# Fitting a nanobody to the helical surface of TnpV

The site on the TnpV protein of Mitsuokella multacida poses a mixed chemical problem. Its helices set acidic side chains near greasy patches edged with arginine and lysine, so a binder must cover nonpolar surface while finding partners for charges of both signs. All structures and outcomes here were computed, not measured.

Target: MKKTSTNKPLYWGTWGNLRAKYLLKNEPKLYYALQAKGKLESYLDGYQEAYTERQDQLVERYEKKFQVYPELRMLNYPLYLSRKMQALQAVRQELTKQIMR

Starting nanobody: QVQLQESGGGTVQPGGSLKLSCSAAPEISRYISFVGWFRQAPGQEREFVAGIRIKSGRTYYADSVKGRFTISRDNAMNAVYLQMNSVKAEDTAVYYCAAEVVFLFASGPELTAYWGQGTQVTVSS

The predicted pose of the binder on its target:
Amino acid sequence: MKKTSTNKPLYWGTWGNLRAKYLLKNEPKLYYALQAKGKLESYLDGYQEAYTERQDQLVERYEKKFQVYPELRMLNYPLYLSRKMQALQAVRQELTKQIMR
Amino acid sequence: QVQLQESGGGTVQPGGSLKLSCSAAPEISRYISFVGWFRQAPGQEREFVAGIRIKSGRTYYADSVKGRFTISRDNAMNAVYLQMNSVKAEDTAVYYCAAEVVFLFASGPELTAYWGQGTQVTVSS
């Protein structure tokens, strides 16, 4: 997510920041080449955008797996929240693995 | 400032139709992943009515409204609609919209829900 006040150029969202960290550690030549060409920000924004889109698809899949039903929110909120957080953690873990290669 | 606002409530005869709208403030609208409609009749607990995933368009319905209510989204607007057809006396309630926003921060997932103030629907002959 791009916010204006606290997310200025030093922050590319969760996925962009993870990709930047990966490049600096594993492919520093590419990082500095992109920076020198003025292409680094657009490269990282591309990752942020792509993985945000993948996030939505994976959330639906893992919500099905963990039985996160909309009606449960009213019937049993603690259970809803527990299952929802399990699903969201699984999504985050899967996307982190994908972006770190 | 109001983050979600319902409109379209009112009085309708049994068998009639009514359309509810839910609008999101610009600062949250692009982060919404799911919008649901909920209702609460006097002396009852709030219950789920219908929901929609904003990106995929997948819809969910409570059994009590299947075939009578349709939830939809406006691709150009930050709006979600509930079309209520063949209404019954038991549909009388305050209808609330709620939006879920999900962030997958490095520190962990964060889930936020926004609720509207509600709009009254009264089915009377």

Numbering runs sequentially along each chain, not by an antibody scheme. At the start, the binder's CDR2 faced the target's acidic D56, E60 and E63, and CDR3 lay against target L88, V91 and R92. Framework residues covered target P70 and M74. Each variant was built on the running best and compared with it.

## 1. L104I+F105W+L111V

Predicted binding after L104I+F105W+L111V improved, and this variant became the running best. In CDR3, I104 kept leucine's backbone hydrogen bond to target T14 and its packing against target W15, Q55, V91 and R92, but lost target L88. W105 only grazed the surface, V111 still met target K84, and binder P109 gained target M85. The loop may have settled more snugly, but no single substitution can take the credit.

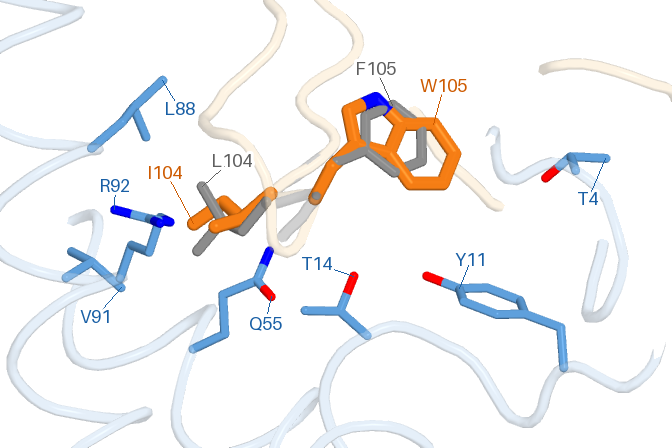
L104I and F105W near target T14, Q55, L88, V91 and R92, with old side chains gray, new ones orange and target residues blue. Only one of the repeated predictions is pictured each time, with dashes for its possible hydrogen bonds; the text counts only contacts that most of the models share.

## 2. K55N+W105I+S107F

As a result of K55N+W105I+S107F, predicted affinity fell sharply. The complex could not be modelled with confidence. K55 in CDR2 had formed a salt bridge with target D56, which neutral asparagine cannot do, while the two CDR3 positions had made only glancing contact. The cause could lie in either loop.

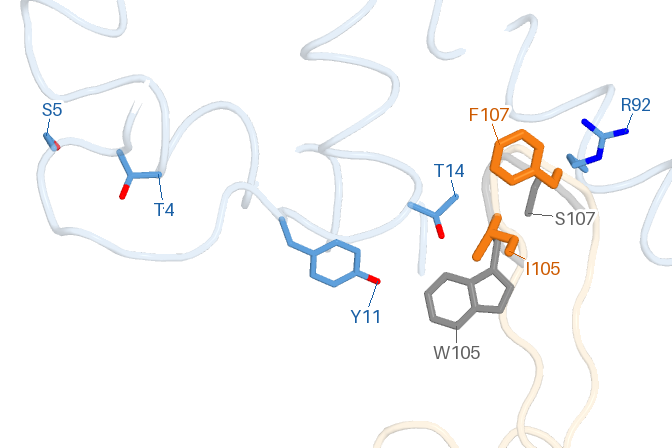
W105I and S107F near target Y11, T14 and R92.

## 3. R58N+A106W+G108W

The modelled interaction between the target and the R58N+A106W+G108W variant suffered badly. In CDR2, N58 traded a salt bridge with target E60 for a hydrogen bond. In CDR3, W106 reached target L18, and W108 packed against target M85 and Q89. The new contacts do not explain the loss, though two large rings replacing alanine and glycine might have strained the loop.

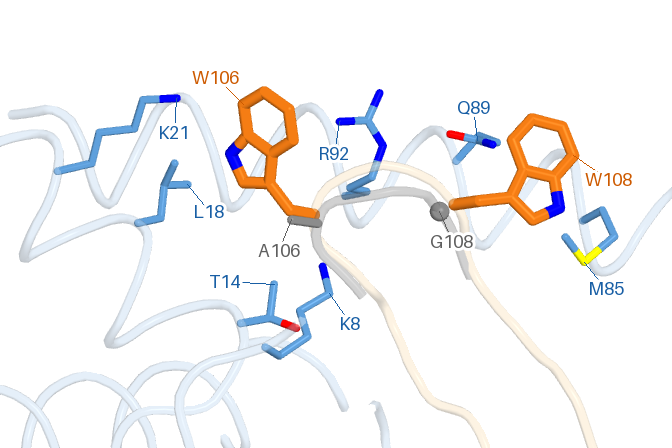
A106W and G108W near target L18, M85, Q89 and R92.

## 4. I104T

With I104T, predicted affinity worsened greatly. Threonine held none of isoleucine's contacts, and the nanobody took a different pose. Both side chains branch at the beta carbon, so branching was evidently not enough. The patch around target W15 and V91 probably needed a larger, fully nonpolar group.

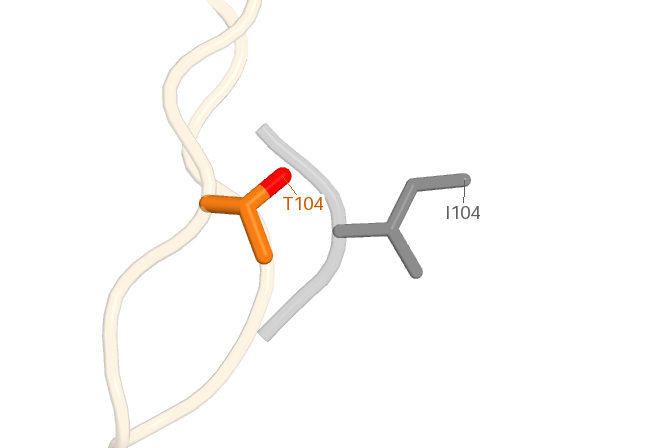
I104T, with the old binder laid onto the new pose and no target residue close enough to draw.

## 5. S107W

The effect of S107W on computed binding was neutral. Like serine, tryptophan only brushed target R92. This CDR3 position apparently had room for a large ring but offered it little to grip.

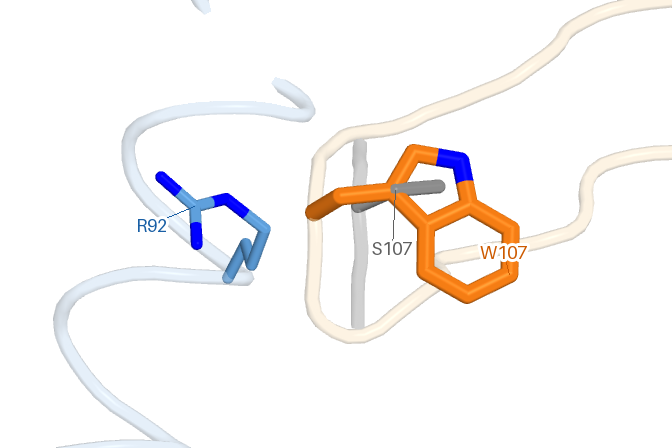
S107W beside target R92.

## 6. S107L

Predicted binding after S107L was reduced. Leucine lost the faint contact with target R92, and elsewhere binder E100 came close to the like-charged target E63. Bulk alone is an unlikely cause, since tryptophan had been tolerated, and the contacts give no clear explanation.

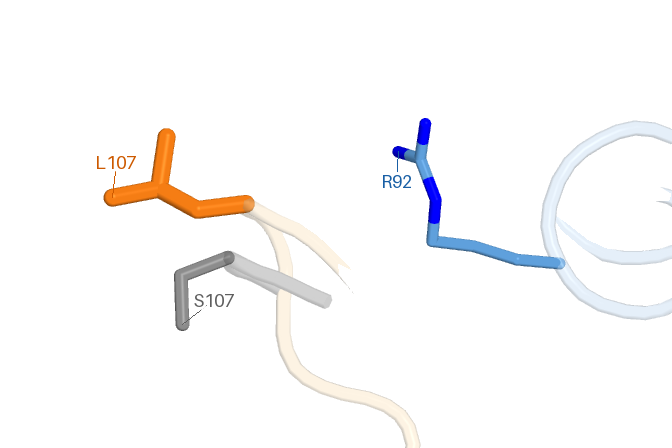
S107L beside target R92.

## 7. V102I

As a result of V102I, expected affinity scarcely moved. The extra carbon on this CDR3 side chain reached target K84 while preserving the packing against target L88. Valine may already have covered the useful surface, and it stayed.

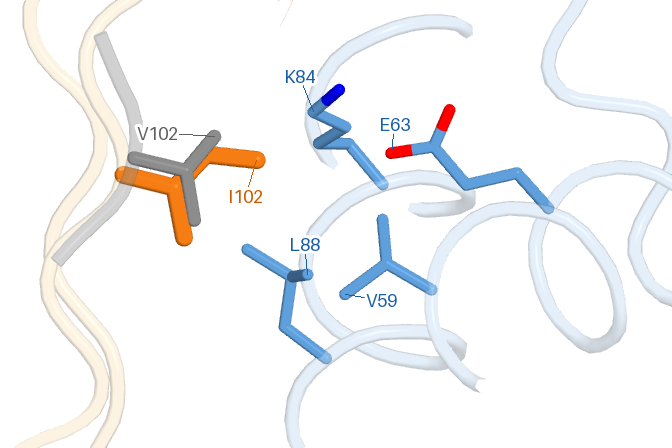
V102I among target V59, E63, K84 and L88.

## 8. Y31I

The modelled interaction between the target and the Y31I variant was essentially unaffected. Neither tyrosine nor isoleucine made a lasting contact from this CDR1 position, so exchanging one largely nonpolar group for another probably changed little at the interface.

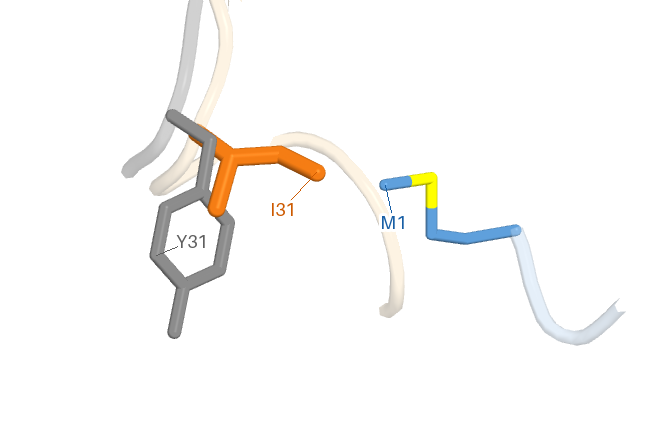
Y31I near target M1.

## 9. R58K

With R58K, predicted affinity was roughly maintained. Lysine kept the positive charge but lost arginine's salt bridge to target E60. That bridge seemed dispensable, perhaps because an exposed ion pair gains little over contact with water.

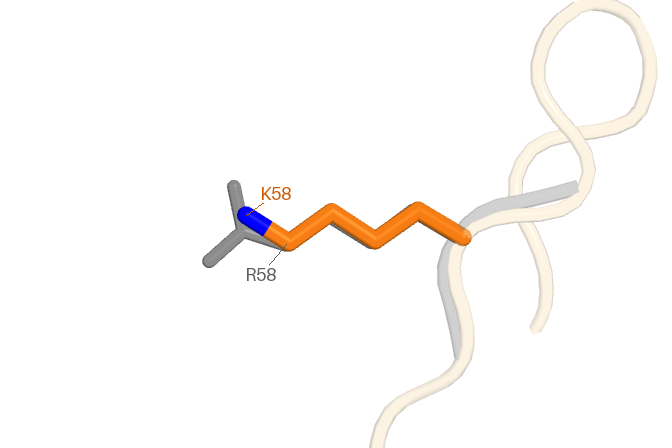
R58K, with the old binder laid onto the new pose and no target residue close enough to draw.

## 10. I104E

The effect of I104E on computed binding was severely detrimental. Glutamate made no stable contact, and the pose changed. Although target R92 offered a possible partner, a carboxylate is costly to bury beside target W15 and V91. Together with I104T, this suggested that the position needed a hydrophobic side chain.

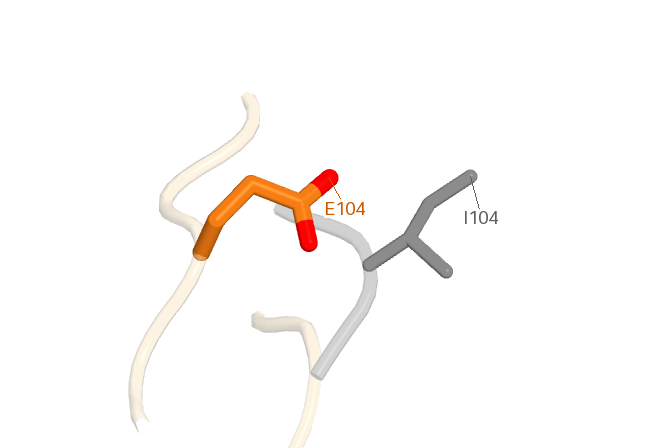
I104E, with the old binder laid onto the new pose and no target residue within drawing range.

## 11. F103Y

Predicted binding after F103Y was about the same. Neither ring engaged the target consistently in this pose, and the hydroxyl added to CDR3 found no steady partner there. Phenylalanine was retained.

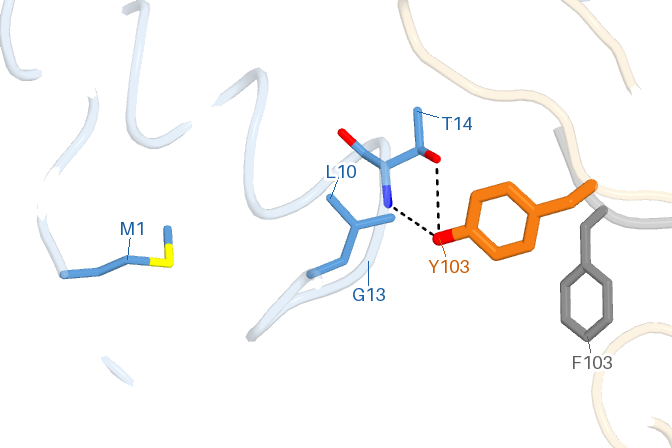
F103Y near target L10, G13 and T14.

## 12. P109R

As a result of P109R, predicted affinity dropped steeply. Proline had lain against target M85, L88 and Q89, whereas arginine held no contact and the nanobody docked differently. The substitution probably removed both a compact nonpolar surface and a restraint on the CDR3 backbone.

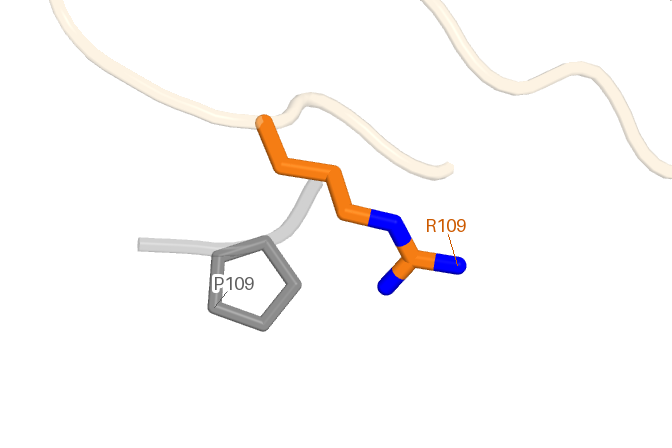
P109R, with the old binder laid onto the new pose and no target residue close enough to draw.

## 13. R58N

The modelled interaction between the target and the R58N variant was little affected. A hydrogen bond to target E60 replaced the salt bridge, again suggesting that the charge was optional, though arginine stayed. This also pointed to the tryptophans, singly or together, as the likelier problem in variant 3.

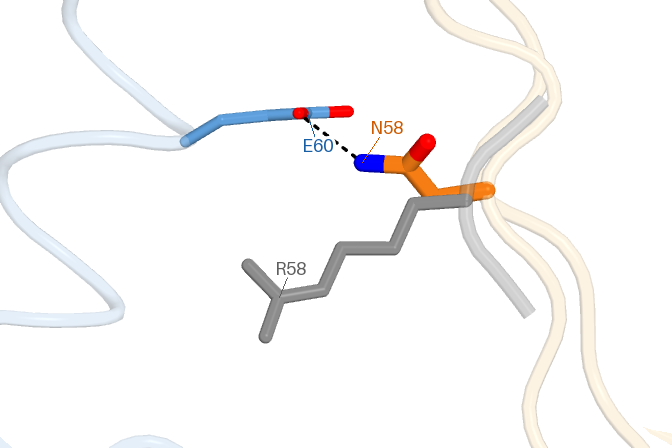
R58N beside target E60.

## 14. Y31D

With Y31D, predicted affinity improved, giving a new running best. Where tyrosine had no regular partner, aspartate hydrogen-bonded to target T14, including its backbone, and to target Q48.

The pose shifted, and neighboring binder R30 gained salt bridges to target D45 and E49 and a backbone hydrogen bond to target Q48. Binder I104 gave up target T14 and W15. Because isoleucine at position 31 had changed little, the gain probably came from aspartate's ability to accept hydrogen bonds and draw CDR1 in, more than from removing tyrosine.

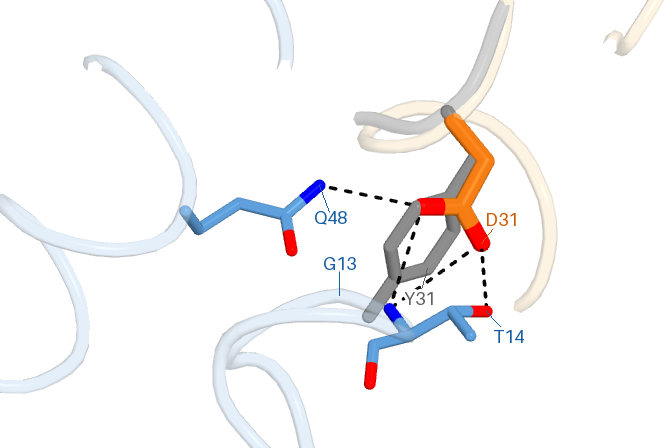
Y31D near target G13, T14 and Q48, with the old binder laid onto the new pose.

## 15. Y60N

The effect of Y60N on computed binding was detrimental. The CDR2 tyrosine had packed against target P70, a contact that the smaller, polar asparagine did not keep. The pose shifted, restoring binder I104's contacts with target T14 and W15 but breaking binder R30's links to target D45, Q48 and E49. The aromatic ring may have helped position the whole nanobody.

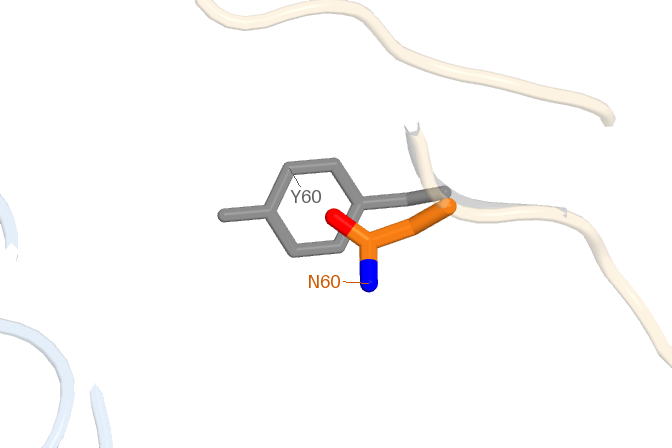
Y60N, with the old binder laid onto the new pose and no target residue within drawing range.

## 16. R30K

Predicted binding after R30K improved, and the variant became the running best. In CDR1, lysine kept the salt bridge to target D45, the backbone hydrogen bond to target Q48 and the packing against target G13. It lost arginine's bonds to target E49 and Y11 but gained packing against target W12, while binder E27 formed a backbone hydrogen bond to target Y11. The slimmer cation may have fitted this target loop well enough to outweigh a lost salt bridge.

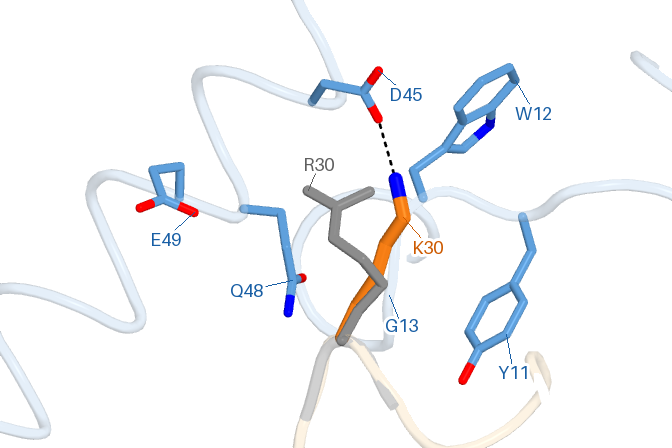
R30K among target Y11, W12, G13, D45, Q48 and E49.

## 17. R53P

As a result of R53P, predicted affinity decreased greatly. The CDR2 arginine had bridged target D56, E60 and E63, and proline engaged none of them. The pose shifted, and binder K30 lost target W12 and D45. Lost charge pairing is a plausible cause, but proline may also have distorted the loop.

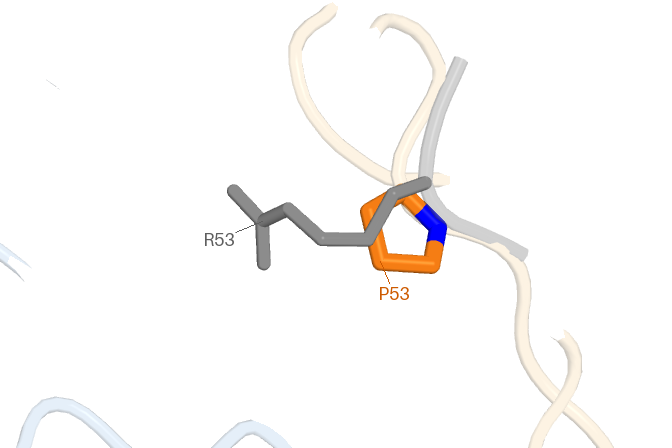
R53P, with the old binder laid onto the new pose and no target residue close enough to draw.

## The best design and what the site asks for

Variant 16 was the best overall, carrying R30K+Y31D+L104I+F105W+L111V. It was predicted to bind far better than the starting nanobody, with a confidently modelled interface.

Final nanobody: QVQLQESGGGTVQPGGSLKLSCSAAPEISKDISFVGWFRQAPGQEREFVAGIRIKSGRTYYADSVKGRFTISRDNAMNAVYLQMNSVKAEDTAVYYCAAEVVFIWASGPEVTAYWGQGTQVTVSS

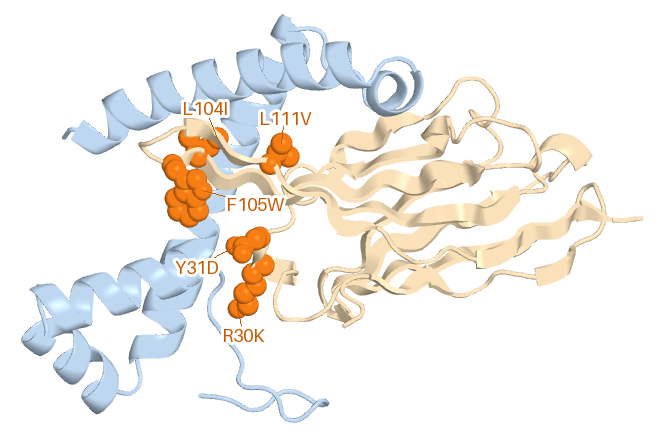
The final complex, with the target pale blue, the binder pale orange and side chains that differ from the start as orange spheres.

The predictions favor a hydrophobic CDR3, with binder I104 against target L88, V91, R92 and L95, and compact P109 against target M85, L88 and Q89. In the final pose, binder F103 and W105 also covered target W15, though neither was shown individually to help.

On the polar side, they favor a small hydrogen-bond acceptor, binder D31, at target T14 and Q48, lysine at binder position 30 beside target W12 and D45, and binder R53 facing the target's D56, E60 and E63. They also favor keeping aromatic binder Y60 on target P70. Binder positions 58 and 102 tolerated the substitutions tried singly.

The predictions argue against polar side chains at binder position 104, arginine at 109, proline at 53, asparagine at 60, leucine at 107, and paired tryptophans at 106 and 108.